The target is an MBL fold metallo-hydrolase from Gammaproteobacteria, possibly a single domain of it: MRLVLCLMTVFMSASTFSQTSIPKMSAENGYIEPFKMFDNVYYIGDKWVSSYAIDTSSGLVIIDTLDFPYSKWIPKNLQKLGLGDKAVSYIIVTHGHSDHVGGVEFLQSIYNSKVIMTEKGLELTKKQSEKSKGENTFMPPKVFKFAEDESEVLLGDT

The starting binder is a 120-residue nanobody (VHH): QVQLQESGGGLVQPGGSLRLSCTASESSDGILVMGWYRQISGKERELVARIISRDGSTDYSDSVKGRFTITRDNTKNTVYLQMNSLKRGDTAVYYCNAIVSSYGGRYDIWGQGTQVTVSS

The site consists mostly of target loops. It includes a segment running from D46 through K47, W48 and V49 to S50, a stretch from D67 to Y70, a polar group of H95, H97, S98 and D99, and a flank formed by Q128, K131 and S132. Numbering is sequential along each chain and follows no antibody scheme. Every structure and binding outcome here is computed, not measured. Each mutant is made from and compared with the current lead, initially the starting nanobody.

L32G+R50Q+R106Y alters all three CDRs. Binder L32 rests against target W48, V49 and D99, and binder R50 lies near the like charge of target K47. Binder R106 forms salt bridges with target D46 and D67, hydrogen-bonds to the target N29 backbone and lies against D67 and Y70. According to the prediction, this mutant binds far worse than the current lead. It cannot be placed reliably on the target. Lost packing and lost charge pairing are both plausible causes, but the three mutations cannot be separated.

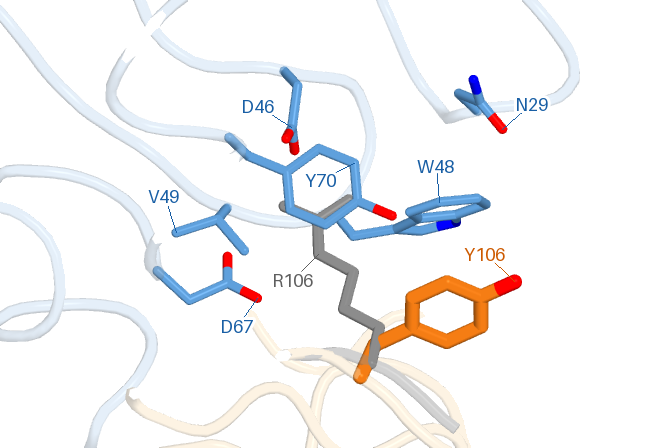
R106Y overlaid on the earlier pose, with the old side chain gray, the new one orange and target residues, including N29, D46, D67 and Y70, blue. The close-ups each come from a single predicted structure, whose polar contacts are dashed; a bond that most other predictions lack is treated as absent in the text.

R106K changes only the CDR3 arginine that bridges target D46 and D67, keeping its positive charge. The mutation is predicted to weaken binding greatly. No dependable pose emerges. Charge alone appears insufficient, probably because the lysine amine cannot reproduce the spread of hydrogen bonds offered by the flat guanidinium group.

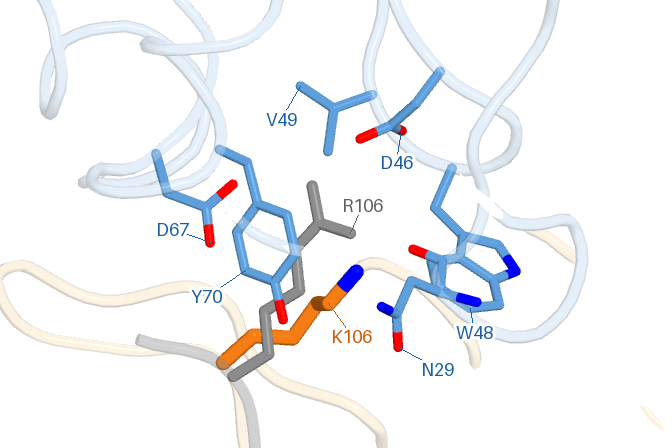
R106K overlaid on the earlier pose, near target N29, D46, D67 and Y70.

G30F puts an aromatic ring on a CDR1 glycine that only grazes target H97, S98 and D99. The model output is impaired binding. The phenylalanine settles against target D99, but binder S101 loses its backbone hydrogen bond to target S98, and binder Y103 leaves target S132. The added bulk may disturb the seating of CDR3.

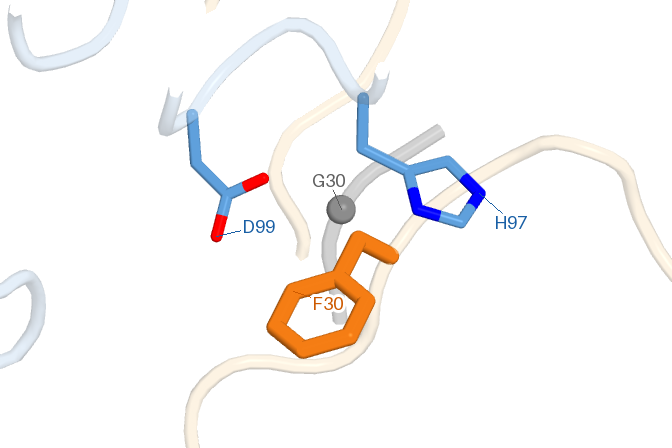
G30F with target H97 and D99.

V33N replaces a CDR1 valine lying against target W48 with a small polar amide. Once it is made, the binder is expected to grip the target more tightly, and this mutant becomes the current lead. The asparagine still touches target W48, and binder R50 now joins it, although binder S28 loses its backbone hydrogen bond to target Q128 and binder Y103 loses contact with target S132. A better fit around the tryptophan may outweigh those losses.

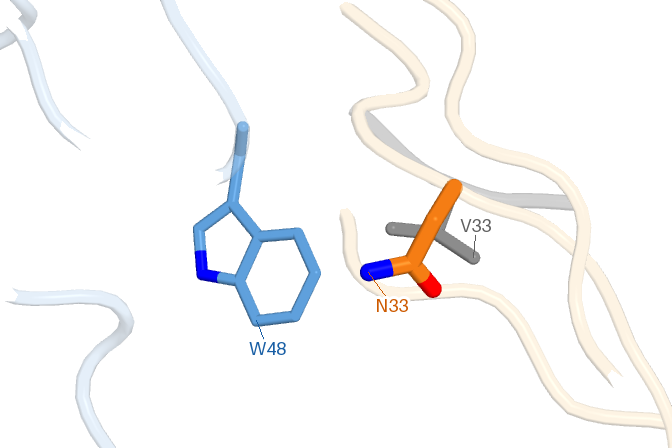
V33N beside target W48.

R106W substitutes an indole for the CDR3 arginine that engages target N29, D46, D67 and Y70. Its computed classification is strongly affinity-reducing. The model finds no convincing arrangement for the complex. A ring could in principle pack against target Y70, but it cannot pair with the aspartates. Taken with the lysine mutant, this suggests a need for both the charge and the shape of arginine.

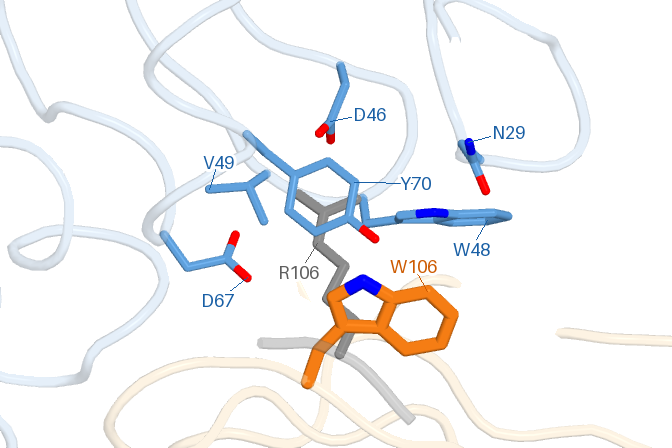
R106W overlaid on the earlier pose, near target N29, D46, D67 and Y70.

Y103G removes a CDR3 ring that leans on target K131. The binder ends up with better predicted binding, and Y103G is carried forward with V33N. The glycine backbone hydrogen-bonds to target Q128. Binder S28 also bonds to Q128, through both backbone and side chain, and touches target L124, while binder I99 slips off target W48. A smaller, more flexible residue probably lets the loops approach the helix bearing Q128.

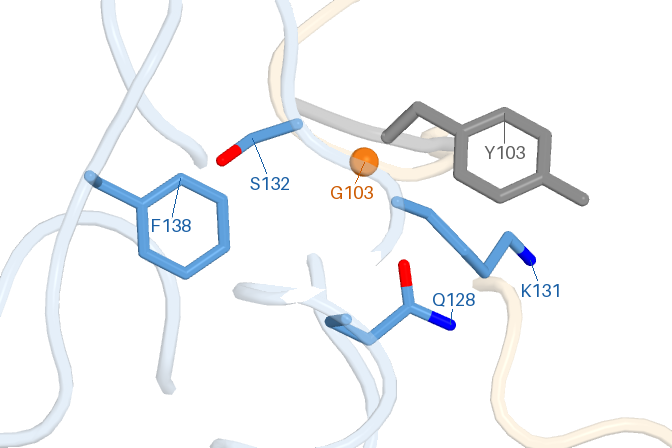
Y103G with target Q128, K131, S132 and F138.

R54F+D59E+S101L alters CDR2 and CDR3. Binder R54 hydrogen-bonds to target Y43 and the backbones of D46 and K47, and lies along W48, V49 and S50. Binder D59 pairs with target K47, while binder S101 hydrogen-bonds to target D67 and S98 and touches D99. According to the prediction, the mutant binds far worse than the current lead. The glutamate keeps the salt bridge, but the phenylalanine touches only target S50, and the leucine meets target D67 and D99 without hydrogen bonds. Binder S28 also lets go of target L124 and Q128, despite new contacts elsewhere with target W48 and K133. Lost polar bonds at binder positions 54 and 101 are likely contributors, though neither is isolated.

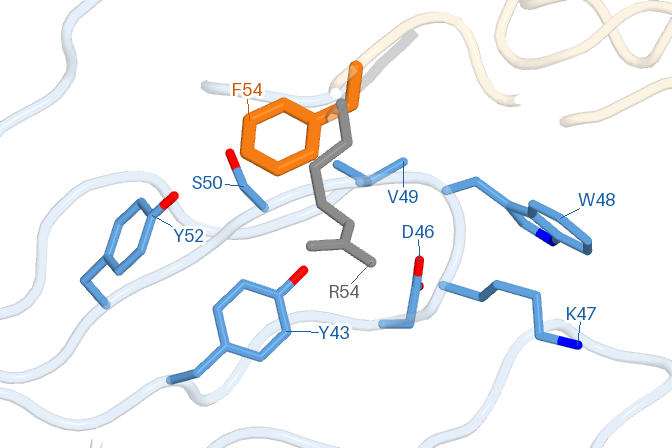
R54F with target Y43, Y52 and the segment from D46 to S50.

I99L moves the branch point of a CDR3 side chain that has no lasting contact with the target. The mutation strengthens modelled binding and joins the current lead. The leucine reaches target W48, while binder R106 loses its packing against target D67. Because the two residues are equal in size and similarly hydrophobic, shape is the likely explanation.

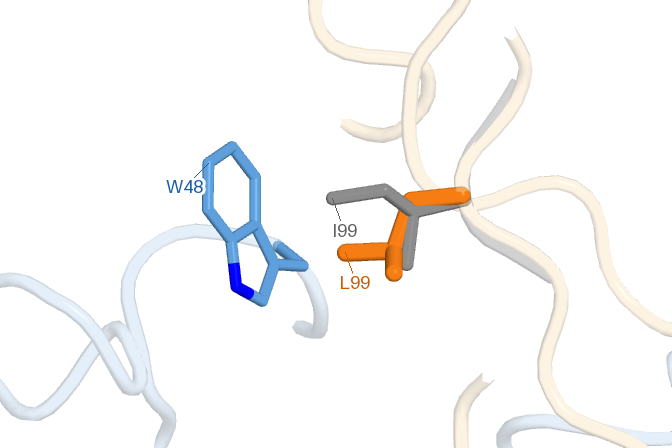
I99L beside target W48.

R54D reverses the charge of the CDR2 arginine that bonds to the target D46 and K47 backbones and stretches along K47 to S50. The model output is severely impaired binding. The mutant has no trustworthy pose. Aspartate is short and, like the phenylalanine tried here, has no side-chain donor for backbone carbonyls. Repulsion from target D46 may add to the cost.

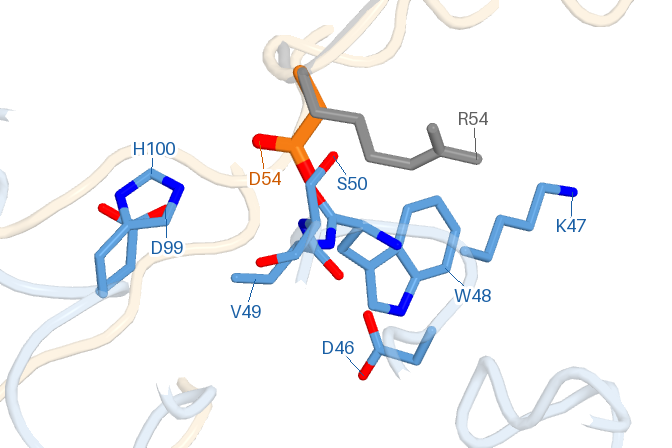
R54D overlaid on the earlier pose, with target D46 to S50, D99 and H100.

S101Y enlarges a CDR3 serine that hydrogen-bonds to target D67 and nestles against D67 and D99. With this mutation, the binder is expected to hold the target much more loosely than the current lead does. The tyrosine touches target H97 and D99 and bonds to D99, but gives up D67. Binder S28 and D29 also lose their hydrogen bonds to target Q128. As with leucine earlier, the position may be too confined for a large side chain.

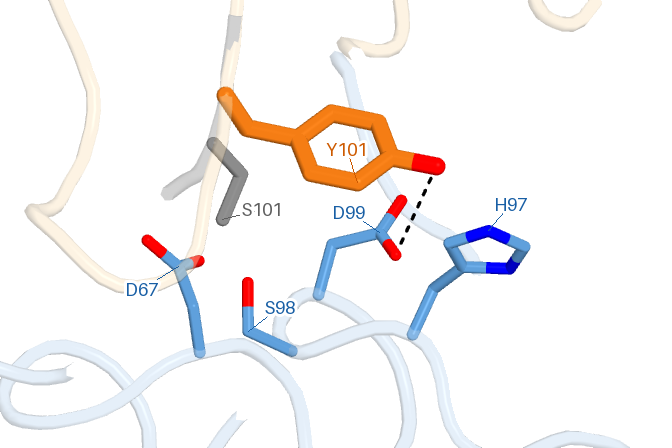
S101Y with target D67, H97, S98 and D99.

L32W+N33W+I52V changes three binder residues that touch target W48. In CDR1, L32 also meets target D99, and in CDR2, I52 also meets target K47. The mutant is computed to be strongly affinity-reducing. Its position on the target is unresolved. Two adjacent indoles may overcrowd the space around W48, although the share of each mutation is unknown.

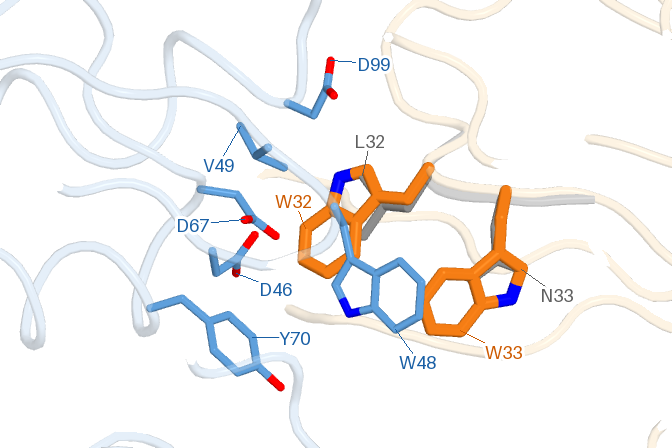
L32W+N33W overlaid on the earlier pose, with target residues including W48, V49 and D99.

D29E+I52V+S102E places one mutation in each CDR. Binder D29 hydrogen-bonds to target Q128 and pairs with K131, binder I52 touches target K47 and W48, and binder S102 hydrogen-bonds to target K131. The nanobody ends up binding better in the model, and all three mutations are carried forward. The pose shifts. Binder E102 takes over the salt bridge to target K131 and hydrogen-bonds to Q128 and, through its own backbone, to S98. Binder E29 bonds to target H95, and binder V52 stays on target W48. Binder G103 and G105 gain backbone-to-backbone bonds with target S132 and F68, respectively, while binder S28 and G104 lose bonds to target Q128 and N136. Firmer anchoring of CDR3 may explain the gain, which belongs to the set as a whole.

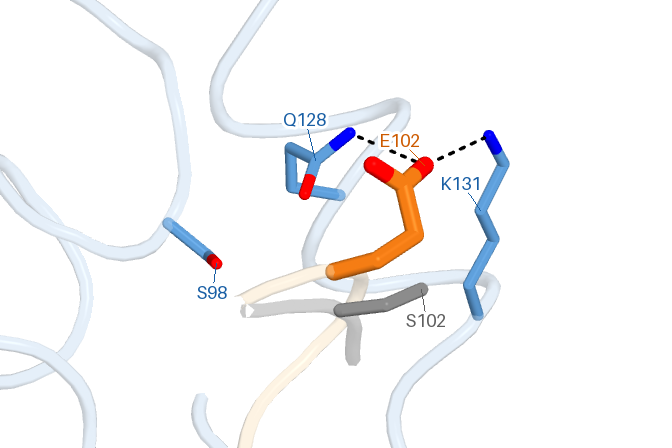
S102E with target S98, Q128 and K131.

L32I+N33R+R106K alters two CDR1 contacts with target W48, of which L32 also touches target V49 and D99, along with the arginine that pairs with target D46 and D67. The prediction has this mutant binding far worse than the current lead. No reliable contacts can be assigned. R106K was very damaging alone in the starting design and could account for the result, so little can be inferred about the other two mutations.

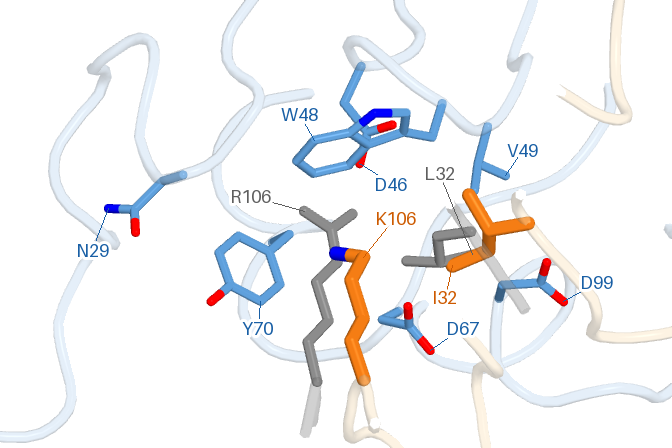
R106K+L32I with target residues including D46, W48, V49, D67 and D99.

D59W exchanges the CDR2 aspartate paired with target K47 for a large neutral ring. The mutation is predicted to weaken binding. The tryptophan finds no stable partner, and a new contact between binder R54 and target S50 apparently does not make up for the missing salt bridge.

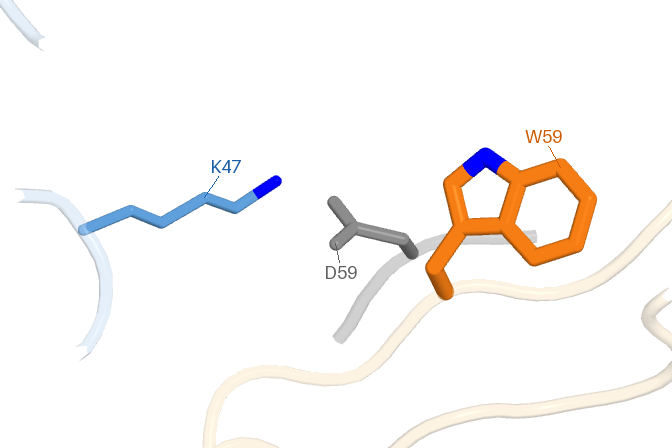
D59W with target K47.

E102T shortens and neutralizes the CDR3 glutamate that engages target S98, Q128 and K131. The model reports impaired binding. The threonine only brushes target S98 and Q128. Hydrogen bonds from binder E29, S101 and G103 to target H95, S98 and Q128, respectively, also disappear, although binder G30 and G104 gain backbone bonds. Glutamate probably supplies a reach and charge that small hydroxyl residues lack.

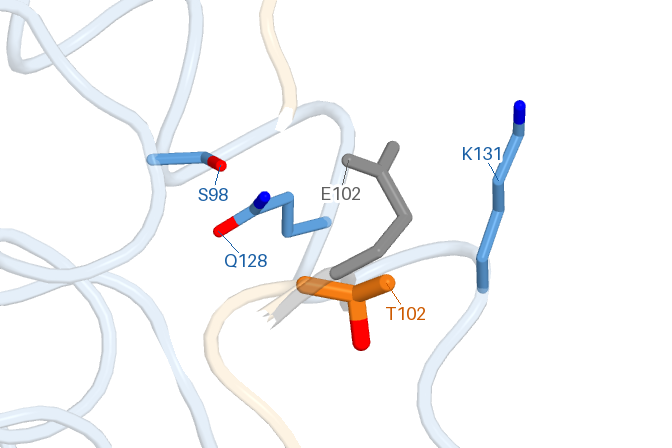
E102T with target S98, Q128 and K131.

V52Y+R54I+G104I alters CDR2 and CDR3. Binder V52 touches target W48, binder R54 bonds to the target K47 backbone and lies along K47 to V49, and binder G104 skims target F68, S98, S132, N136 and F138. Once these mutations are made, the expected grip is far looser than that of the current lead. The tyrosine meets target K47 and W48, binder I54 contacts target W48 to S50 without a hydrogen bond, and the binder I104 backbone bonds to target N136. Binder N33 and R50 both leave target W48. Loss of the arginine and disturbed packing around W48 are plausible causes that this mutant cannot distinguish.

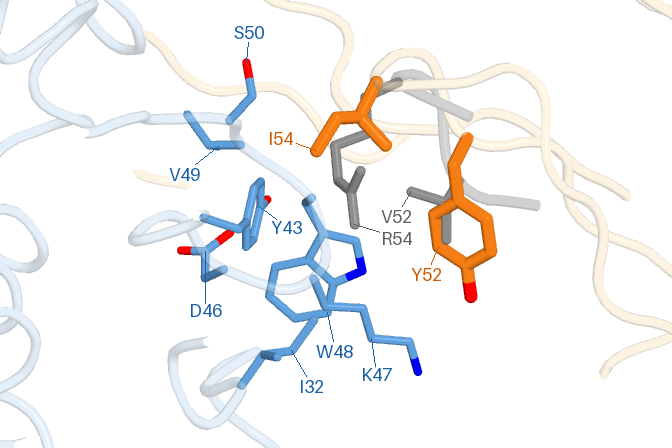
R54I+V52Y with target I32, Y43 and D46 to S50.

D59F puts a phenyl ring in place of the CDR2 carboxylate that pairs with target K47. Its predicted classification is strongly affinity-reducing. Like tryptophan, phenylalanine makes no persistent target contact, again pointing to the value of the salt bridge. The contacts do not clearly explain why it costs more.

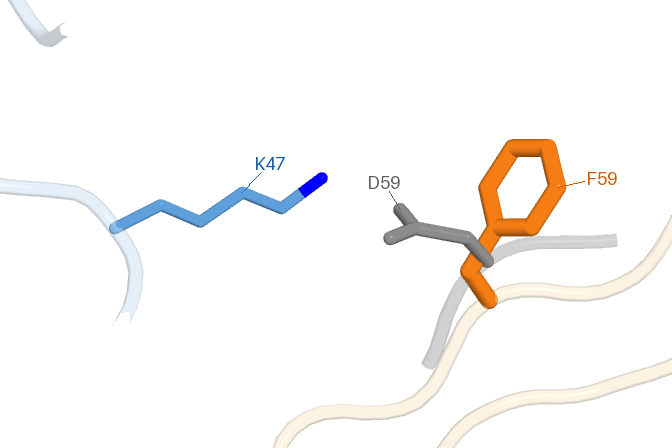
D59F with target K47.

E29D returns the CDR1 glutamate that hydrogen-bonds to target H95 to the original aspartate. In the model, the nanobody ends up binding about as well as before, and the current lead is retained. The shorter side chain makes only glancing contact with target H95 and H97. The H95 bond therefore seems dispensable, and the earlier triple mutant probably owes its gain to I52V, S102E or both.

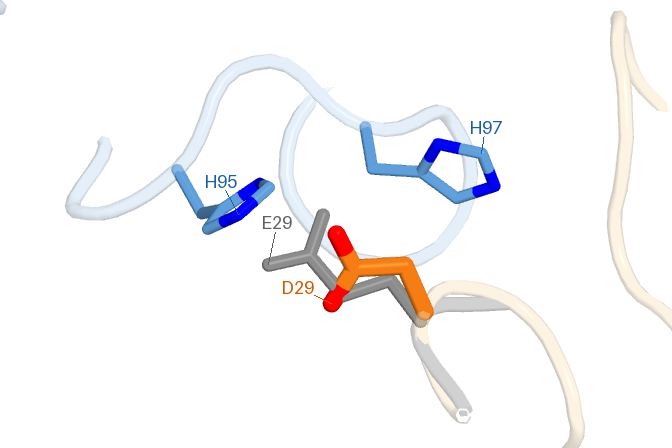
E29D with target H95 and H97.

The best design overall is D29E+V33N+I52V+I99L+S102E+Y103G. It is predicted to bind far better than the starting nanobody, and its interface is modelled with confidence.

Its sequence is: QVQLQESGGGLVQPGGSLRLSCTASESSEGILNMGWYRQISGKERELVARIVSRDGSTDYSDSVKGRFTITRDNTKNTVYLQMNSLKRGDTAVYYCNALVSEGGGRYDIWGQGTQVTVSS

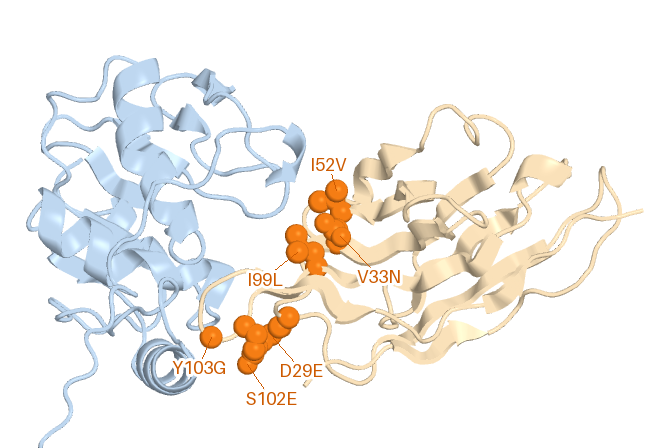
The whole final complex, with the target pale blue, the binder pale orange and side chains that differ from the start shown as orange spheres.

The predictions favor a binder that surrounds target W48 with moderately sized side chains and holds the neighboring loops through specific polar contacts. The clearest requirements are arginine at binder position 106, pairing with target D46 and D67, and arginine at 54, lying along target K47 to V49 and bonding to the backbone. Acidic residues are favored at binder positions 59 and 102, opposite target K47 and K131. Target W48 is cradled by binder L32, N33, V52 and L99, with help from R50, and of these only asparagine at 33 and leucine at 99 are supported by single mutations. CDR3 does best with a small hydrogen-bonding serine at 101 and glycine at 103, whereas binder position 29 accepts either acid.

The predictions argue against replacing either key arginine, even with lysine at binder position 106, against trading the acids at 59 and 102 for neutral residues, and against aromatic bulk at 30 or 101. Large rings at binder positions 32, 33 and 52 are also suspect, although they appear only in combination with other mutations.